# Designing an antibody against a NifU C-terminal domain

The target is a NIF system FeS cluster assembly NifU C-terminal domain-containing protein from a Planctomycetota bacterium: MTTPPDDSHIRRIQVLCDEVVAPLFDLETSRLRVVAIDGPVAQVRLEGACAGCANSNRLLFAEIEALLKYHQDSVEYLEVVP

The starting binder is an antibody Fv: VH: QVQLVQSGAEVKKPGSSVKVSCKASGGSISDAAYSWVRQAPGQGLEWMGWIHLVLELTNYAQKFQGRVIITADESSNTAYMELNSLKSEDTAVYYCAKFKWVPVYIGGGYKYVLEVIWGQGTMVTVSS VL: DIVLTQTPLSLPVSLGDQASISCRSSQSLLYSNGASMLHWYLQKPGQSPKLLIYKVSNRSSGVPDRFSGSGSGTDFTLKISRVEAEDLGVYFCSQTLMYMTQTFGAGTKLELK

Modelled complex:
């Protein structure tokens, strides 16, 4: 049903999160983990001390989505999964 | 320990080109951003461009757009900067610098620490 | 284009003095979360630059605690509480915009009176 995620595409999104966005947002006690890609959506898990911080997560996700669109990635949206 | 070793000094004539290499050891060229920065004698630092292979990013300063080409070769673990149509004002030391945000595990979480490693510099002299 | 303006361009001091260096950006470097990607480098004579402070106020590994950085948005400051001989050289502020651009200030030469 779902297409298996491309390891290199997942790695590119993961690097974007870890090296560009996470340092900007001071995710010192948390990490985004890219779990899967489903069409234009990357499914992510926020792990660590502030995994439930909704307001901080909203700003973070908006910035990541903006960068994905700026770079014209086929992934454009993030979805938090359990 | 990561090191960046740059190619040797060059003397060039106006109108020619130079290609400076920057070989990384202790890590993959593809997992970090590489900046090229020059410094004319007695002057400050001037950014030329970035490359990041995994992010598929190559960006140039407006001043150098059209004259500079920044590339990297993953198999040789080497970044390159080529500057064309050289002029006497291009006489400078050319640096490569590796930028990496490193996640460090501390007390049940991660902290992102910036690591910046500079090459030793490559003197390029442009004279007739 | 973002322009970083450093003042002063030359800062003569005596050893043991406090030193303060300003970096002003032509555009706000403030992100929605309050962070700024503003960094400080020291270049000693005959050497490559070395990262001193990253993201406004974080000391790089091995940097003594007499160095501190502060500021937000457009105005940033590097302070040295007690200048030592090894601190002499040229200080550059720099900004990075997610690998899209990088900018340097013109530099501040910290030198003995």
């Amino acid at each position: 049903m779902t297409t298996p995620p491309d390891d290199s595409h997942i790695r590119r999104i993961q690097v974007l999160c870890d090296e560009v966005v996470a340092p900007l947002f001071d995710l010192e006690t948390s990490r985004l983990r890219v779990v899967a890609i489903d069409g234009p959506v990357a499914q992510v898990r926020l792990e660590g001390a502030c995994a439930g911080c909704a307001n901080s997560n909203r700003l973070l996700f908006a910035e990541i989505e903006a960068l994905l669109k700026y770079h014209q990635d086929s992934v454009e949206y993030l979805e938090v999964v359990p | 320990q990561v090191q960046l070793v740059q190619s040797g000094a060059e003397v060039k004539k106006p109108g020619s080109s130079v290609k400076v290499s920057c070989k990384a050891s202790g890590g993959s060229i593809s997992d970090a951003a590489y900046s090229w920065v020059r410094q004319a004698p007695g002057q400050g630092l001037e950014w030329m461009g970035w490359i990041h292979l995994v992010l598929e990013l190559t960006n140039y300063a407006q001043k150098f757009q059209g004259r500079v080409i920044i590339t990297a070769d993953e198999s040789s673990n080497t970044a390159y900067m080529e500057l064309n149509s050289l002029k006497s004002e291009d006489t400078a030391v050319y640096y490569c610098a590796k930028f990496k945000w490193v996640p460090v595990y501390i007390g049940g979480g991660y902290k992102y620490v910036l690591e910046v490693i500079w090459g030793q510099g490559t003197m390029v002299t442009v004279s007739s | 284009d973002i322009v970083l303006t450093q003042t002063p361009l030359s800062l003569p001091v005596s050893l043991g003095d406090q030193a303060s260096i300003s970096c002003r950006s032509s555009q706000s470097l403030l992100y929605s979360n309050g962070a700024s990607m503003l960094h400080w480098y020291l270049q000693k004579p005959g050497q490559s630059p070395k990262l001193l402070i990253y993201k406004v106020s974080n000391r790089s590994s091995g940097v003594p605690d007499r160095f501190s950085g502060s500021g937000s948005g457009t105005d940033f400051t590097l302070k040295i509480s007690r200048v030592e001989a090894e601190d002499l050289g040229v200080y550059f502020c720099s900004q990075t915009l997610m690998y899209m651009t990088q900018t340097f200030g013109a530099g501040t030469k910290l030198e003995l009176k």

Binder residues carry H: (heavy chain) or L: (light chain), and unprefixed residues are the target's. Numbering is sequential along each chain. Every structure and binding effect here, however plausible, is computed rather than measured.

The site centres on a helical stretch from R11 to L24 and the following loop, F25 to S30. Initially, CDR-H2 covers V15 and L16, CDR-H3 reaches from D18 to R31, and the light chain gathers around V20, P23 and L24. Each design modifies the running best, which begins as the starting binder.

## 1. CDR-H3 and CDR-L1 together

The binder with H:G109H, H:Y110N and L:Y31W is a predicted hit comparable to the running best. The histidine packs on E28, and the tryptophan adds E63 to the existing L24 contact. The asparagine, however, gives up tyrosine's packing on R31 and its backbone hydrogen bond with E28, while H:K100 loses its salt bridge to E19. Gains and losses may cancel; none of the replacements is kept.

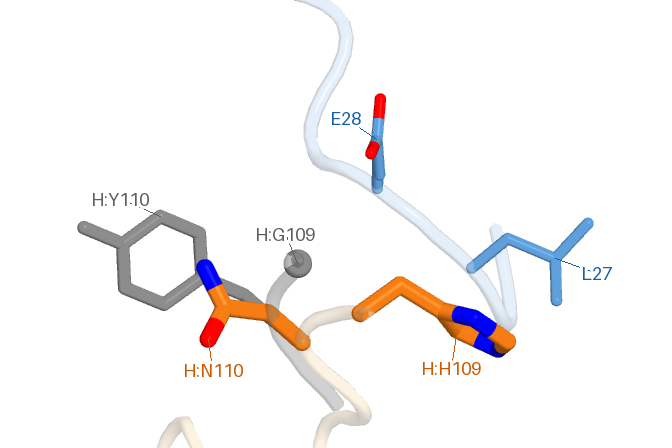
H:Y110N and H:G109H near L27 and E28, with the old binder overlaid on the new pose, old side chains gray, new ones orange and target residues blue. Throughout, dashed lines are the polar contacts of just the one model drawn; only those that persist from model to model count as bonds in the text.

## 2. A larger ring in CDR-L1

With L:Y31W applied alone, binding is predicted to be maintained. Tryptophan packs on L24 as tyrosine does and also reaches F25. The extra ring surface appears to add little, and tyrosine stays.

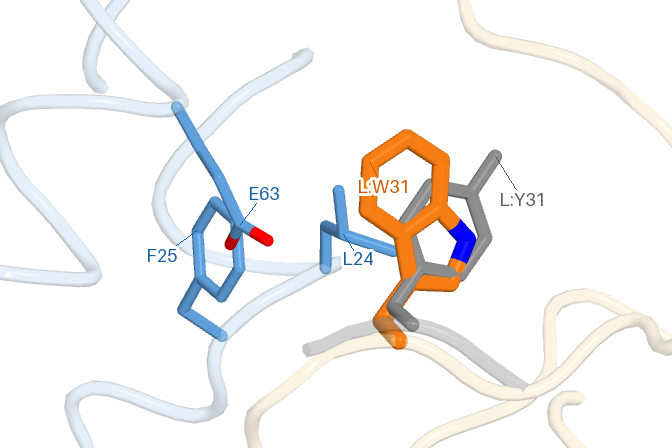
L:Y31W beside L24, F25 and E63.

## 3. Replacements in CDR-H2, CDR-L2 and CDR-L3

The H:V54I, L:K55R, L:Y99S variant's computed affinity is about that of the running best. Isoleucine retains valine's packing on R11, R12 and V15. Arginine, like lysine, forms a salt bridge with D26 and a hydrogen bond to the P23 backbone. Serine loses tyrosine's contact with V20. The combination is tolerated but not adopted.

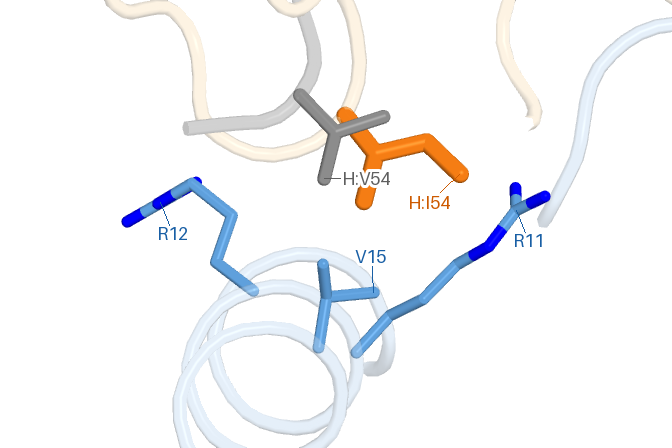
H:V54I beside R11, R12 and V15.

## 4. The aromatics over P23

Once H:W101K, H:Y112Q and L:M100V are introduced, the binder is expected to bind more loosely. No reliable pose emerges, so only the old contacts can guide us: H:W101 covers E19 and P23, H:Y112 covers D18, A22 and P23, and L:M100 touches Y70. Flexible polar chains probably substitute poorly for rings lying against a helix, though no replacement is isolated.

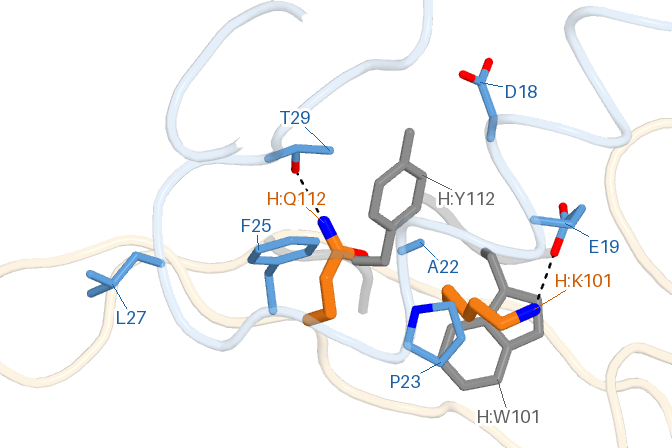
H:Y112Q and H:W101K with D18, E19, A22, P23, F25, L27 and T29.

## 5. The lysine facing E19

For H:K100F in CDR-H3, the predicted verdict is a gain. The salt bridge to E19 disappears, and phenylalanine makes no steady target contact. Nearby, H:Y112 gains packing and a backbone hydrogen bond with D26, while H:Y110 exchanges its R31 packing and E28 backbone bond for packing on E28. The benefit may be indirect, through the shape of the loop. This becomes the running best.

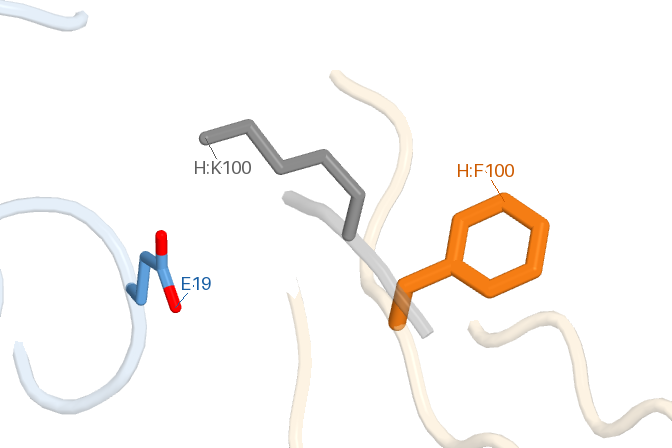
H:K100F near E19.

## 6. A positive charge in CDR-L1

L:Y31K yields a binder predicted to be far looser than the running best. Tyrosine here packs on L24 and E63. Lysine might seem a natural partner for that glutamate, but the complex cannot be modelled with confidence. Plausibly, covering the hydrophobic L24 matters more than offering a complementary charge.

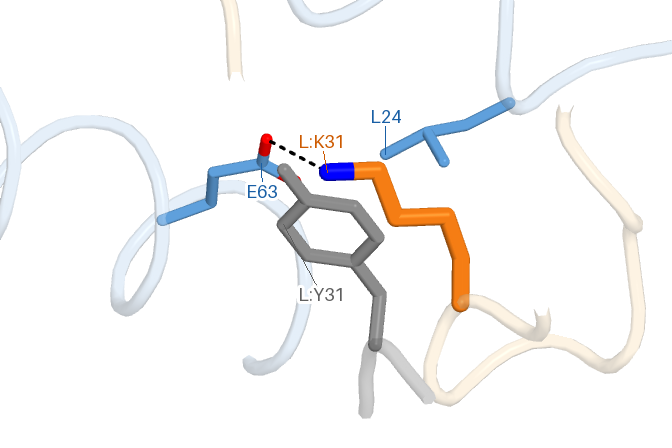
L:Y31K with L24 and E63.

## 7. Polar groups in CDR-H1 and CDR-L1

The binder with H:D31T, L:Y31L and L:S32F is a weaker predicted hit. The pose shifts, with threonine packing on V15, leucine on P23 and L24, and phenylalanine on L24 and L59. Both tyrosine's packing on E63 and serine's hydrogen bonding to it vanish. The added hydrophobic contact may not repay those losses, but the individual effects are unresolved.

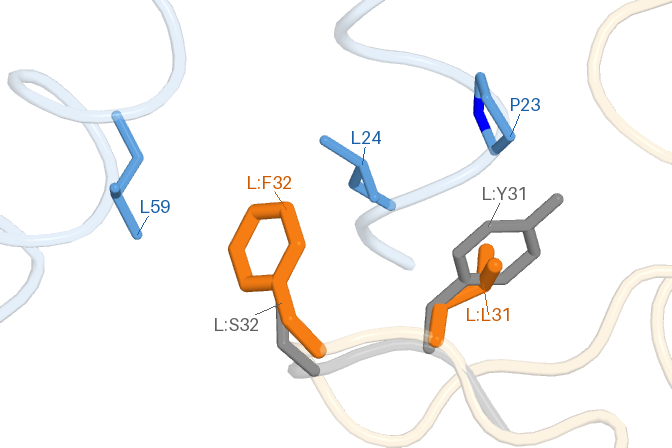
L:S32F and L:Y31L near P23, L24 and L59, with the old binder overlaid on the new pose.

## 8. A hydroxyl in CDR-H3

With H:Y110F applied, predicted binding is reduced. Removing the hydroxyl exchanges packing on E28 for a backbone hydrogen bond with L27. H:Y112 meanwhile loses its packing on D26 and its bond to the L27 backbone. Even a conservative replacement can apparently disturb how neighbours meet the target loop.

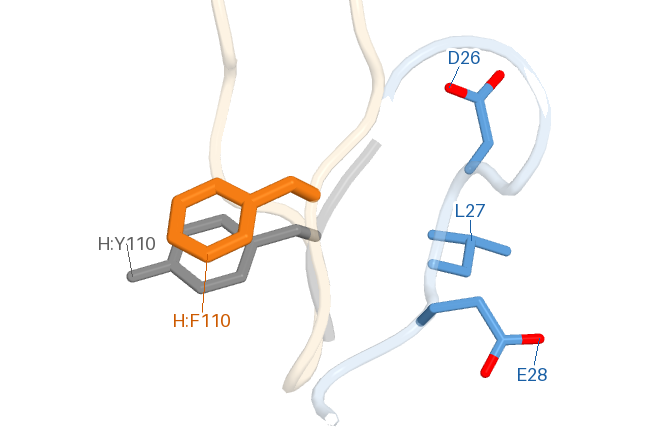
H:Y110F beside D26, L27 and E28.

## 9. Replacements in CDR-H2, CDR-L1 and CDR-L3

The H:T58I, L:Y31H, L:M100K variant's computed affinity is higher than that of the running best. Histidine keeps a ring on L24 but leaves E63, lysine abandons methionine's packing on L67 and Y70, and H:58 has no steady target contact before or after.

The pose shifts: H:S30 now hydrogen-bonds to R11, and framework residue H:E74 forms a salt bridge with it, while H:H52 releases E19. Engaging R11 may explain the gain, although no single replacement can be credited. All three are carried forward.

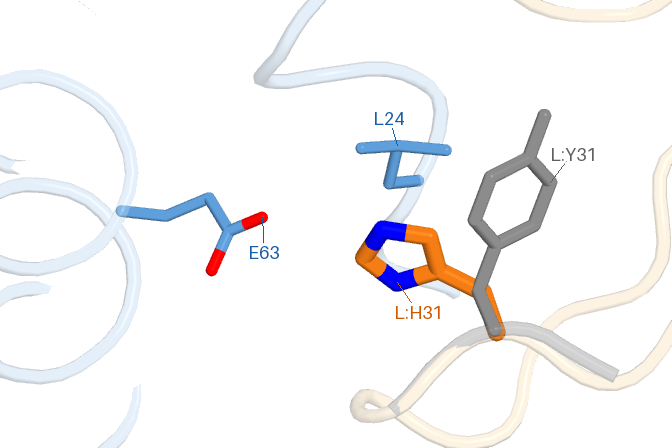
L:Y31H near L24 and E63, with the old binder overlaid on the new pose.

## 10. A glycine in CDR-H3

Once H:G109H is introduced alone, the binder is expected to bind more loosely. Glycine lies lightly against E28, T29 and C50, whereas histidine finds no lasting partner. The H:E74 bridge to R11 and the H:W101 backbone bond to E19 are lost. Histidine does reach E28 in design 1, so its cost probably depends on the surrounding residues and pose.

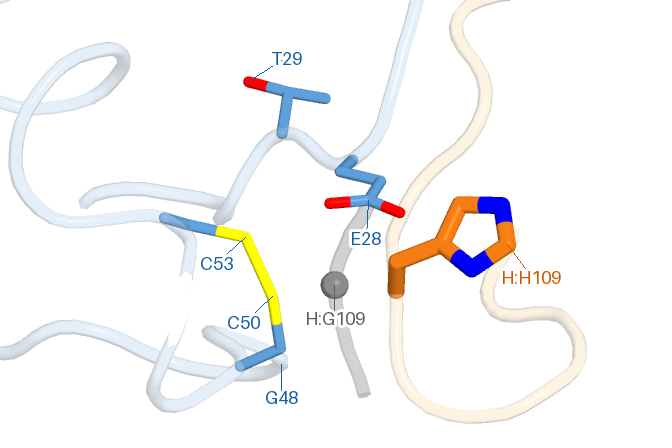
H:G109H with E28, T29, G48, C50 and C53.

## 11. Neighbours in CDR-H3, with CDR-L2

For H:K111V, H:Y112L and L:N58G, the predicted verdict is a large loss. Valine gives up lysine's hydrogen bond to the D26 backbone and its packing on E28. Leucine packs on D18, V21 and A22, but leaves P23 and cannot hydrogen-bond to D18. L:58 makes no steady contact either way. The pose shifts, and H:E74 loses R11. The CDR-H3 replacements are the likelier causes, since both remove polar anchors.

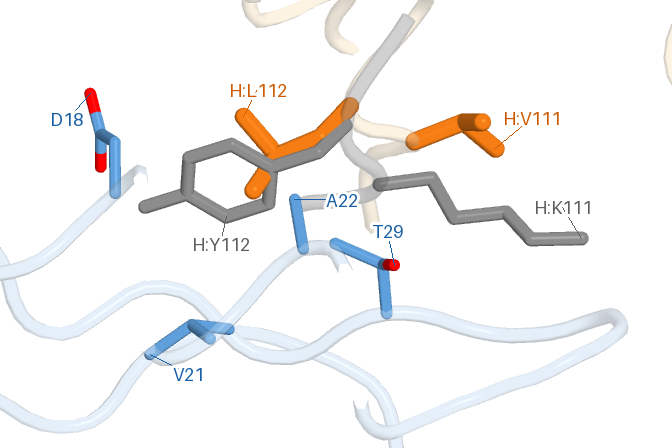
H:Y112L and H:K111V near D18, V21, A22 and T29, with the old binder overlaid on the new pose.

## 12. A ring in CDR-H2

H:V54F yields a binder predicted to be looser than the running best. Phenylalanine packs on the same R11, R12 and V15 as valine, but the binder moves, and both H:S30 and H:E74 lose their bonds to R11. Since isoleucine is tolerated within design 3, the ring is probably too bulky for this spot.

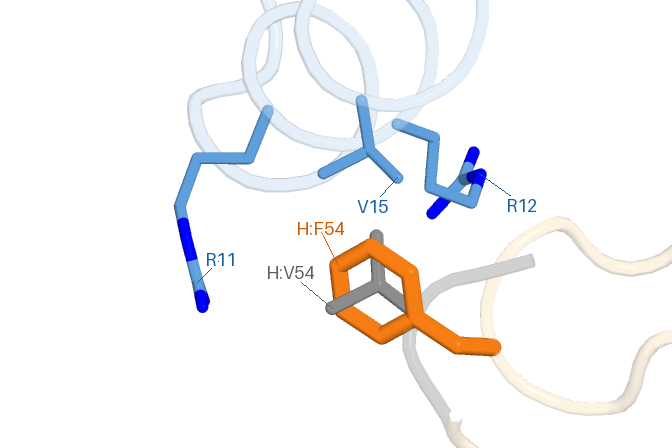
H:V54F against R11, R12 and V15.

## 13. The asparagine beside F25

The binder with L:N33L is a stronger predicted hit. Asparagine packs only on F25, while leucine spans L24, F25 and E63. Nearby L:A35 gains a backbone hydrogen bond with L24, although L:K55 loses its salt bridge to D26. A nonpolar side chain seems to suit this largely hydrophobic patch, and the design becomes the running best.

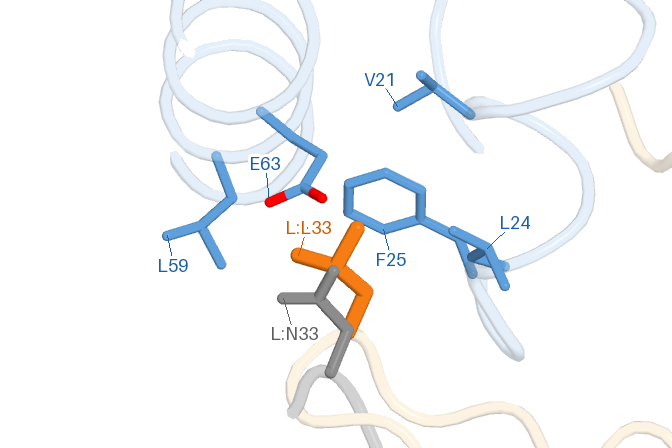
L:N33L among V21, L24, F25, L59 and E63.

## 14. An acid in CDR-H3

With H:Y110D applied, predicted binding is greatly reduced. Tyrosine in the running best packs on R31 and E47. Aspartate keeps the backbone hydrogen bond with T29 but loses that packing, and H:G108, H:K111 and H:Y112 lose contacts with A49, E28 and P23, respectively. The neutral asparagine is tolerated within design 1, so a negative charge near E28 and E47 may be part of the problem.

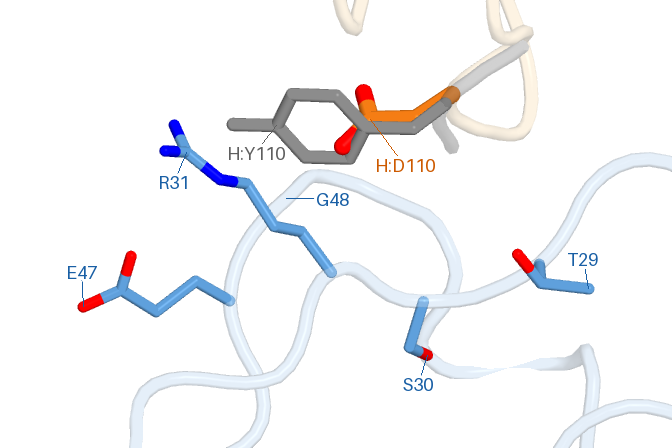
H:Y110D with T29, S30, R31, E47 and G48.

## 15. Larger side chains in CDR-H3 and CDR-L1

The H:G108R, L:L33F, L:G34R variant's computed affinity is far lower. Locally, contact grows: H:R108 packs on A49, L:R34 packs on L24 and F25, and L:F33 trades L24 for L59 and L60. Elsewhere, H:D31 loses its salt bridge to R11, H:Y110 its bond with T29, and H:K111 its packing on E28. Added bulk or lost glycine flexibility may strain the loops, but the causes cannot be separated.

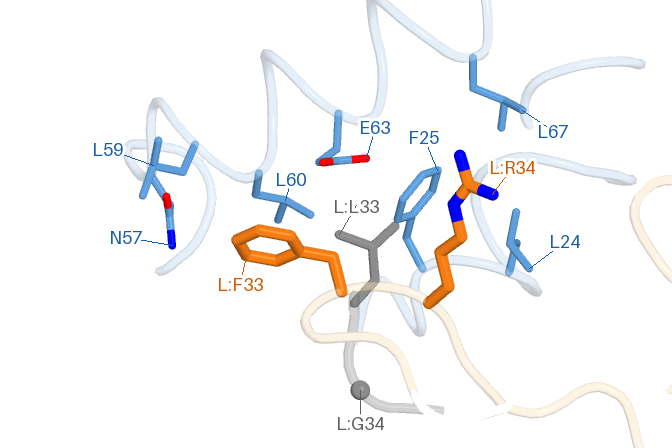
L:L33F and L:G34R with L24, F25, N57, L59, L60, E63 and L67.

## 16. A shorter side chain in CDR-L3

Once L:M98V is introduced, the binder is expected to bind about as before. Methionine packs on V20 and L24, whereas valine only grazes E19 and V20. That packing appears dispensable, though methionine stays.

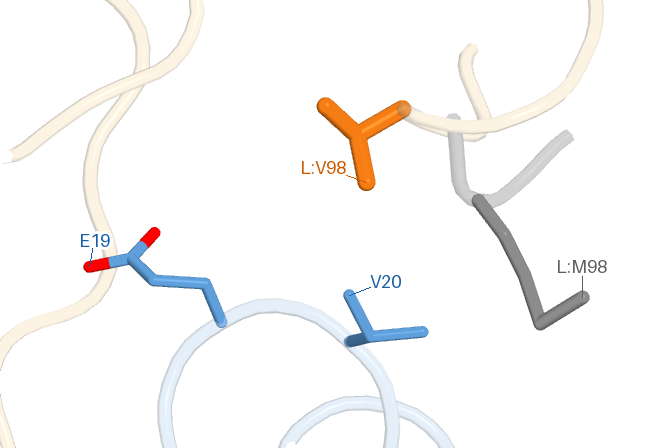
L:M98V near E19 and V20, with the old binder overlaid on the new pose.

## 17. Smaller residues in CDR-H2 and CDR-H3

For H:L55V, H:F100S and H:Y110D, the predicted verdict is a large loss. Valine preserves leucine's packing on V15 and L16, and serine replaces a ring that scarcely meets E19. Aspartate touches R31 but loses T29 and E47, while H:K111 and H:Y112 again release E28 and P23. H:Y110D alone suffices for a large loss in design 14, so the other replacements cannot be judged.

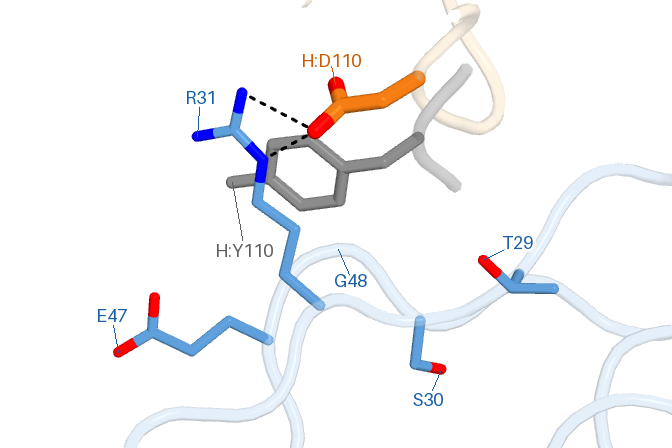
H:Y110D, as modelled in this combination, with T29, S30, R31, E47 and G48.

## 18. A small polar residue in CDR-H3

H:I106S yields a binder predicted to be on par with the running best. Isoleucine only brushes E28, whereas serine hydrogen-bonds to it. Such a bond may merely replace one with water, and the replacement is not kept.

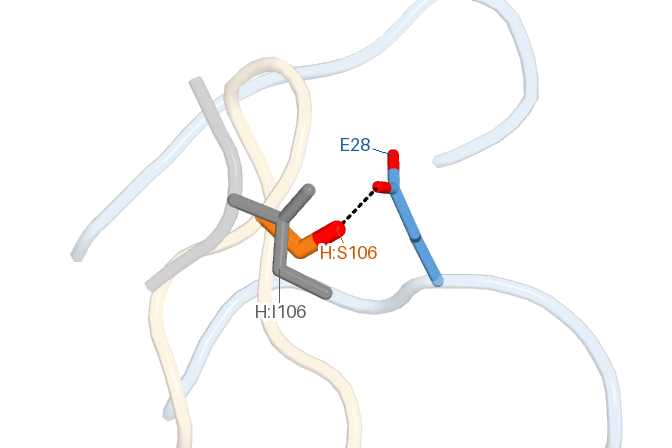
H:I106S beside E28.

## What the target wants

The overall best is design 13, which carries H:T58I, H:K100F, L:Y31H, L:N33L and L:M100K. It is predicted to bind far better than the starting binder, with moderate confidence in the modelled interface.

Its sequence is: VH: QVQLVQSGAEVKKPGSSVKVSCKASGGSISDAAYSWVRQAPGQGLEWMGWIHLVLELINYAQKFQGRVIITADESSNTAYMELNSLKSEDTAVYYCAKFFWVPVYIGGGYKYVLEVIWGQGTMVTVSS VL: DIVLTQTPLSLPVSLGDQASISCRSSQSLLHSLGASMLHWYLQKPGQSPKLLIYKVSNRSSGVPDRFSGSGSGTDFTLKISRVEAEDLGVYFCSQTLMYKTQTFGAGTKLELK

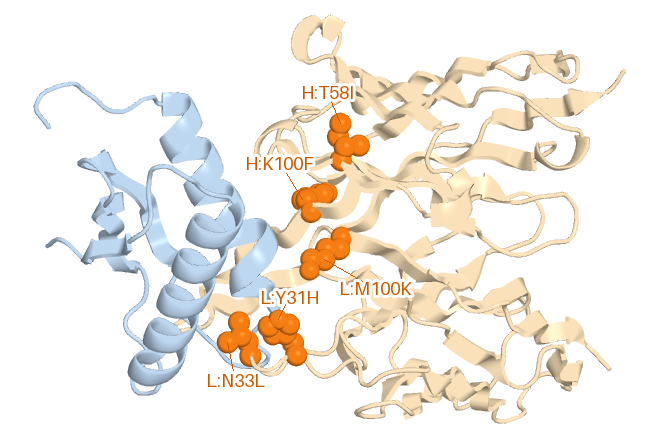
The whole final complex, with the target pale blue, the binder pale orange and side chains that differ from the start as orange spheres.

Around R11 and R12, the predictions favor polar and acidic partners, supplied by H:S30, H:D31, H:E56 and H:E74. Beside them, compact aliphatic residues at H:54 and H:55 cover V15 and L16.

Along D18 to P23, they favor retaining H:W101 and H:Y112, which combine ring packing with hydrogen bonding, although these are only replaced in combinations. Phenylalanine is preferred to lysine at H:100, despite the lost salt bridge. Toward the target loop and the R31 and E47 strands, the preferred arrangement keeps H:G108, H:G109, H:Y110 and H:K111.

Around L24 and F25, the predictions favor a ring at L:31 and leucine at L:33, with L:M37 and L:K55 completing the contact near P23. H:106 and L:98 appear more permissive.

The replacements to avoid, on these predictions, are above all lysine at L:31 and aspartate at H:110, followed by phenylalanine at H:54 or H:110 and histidine alone at H:109. New contacts seem worthwhile mainly when the rest of the interface stays seated.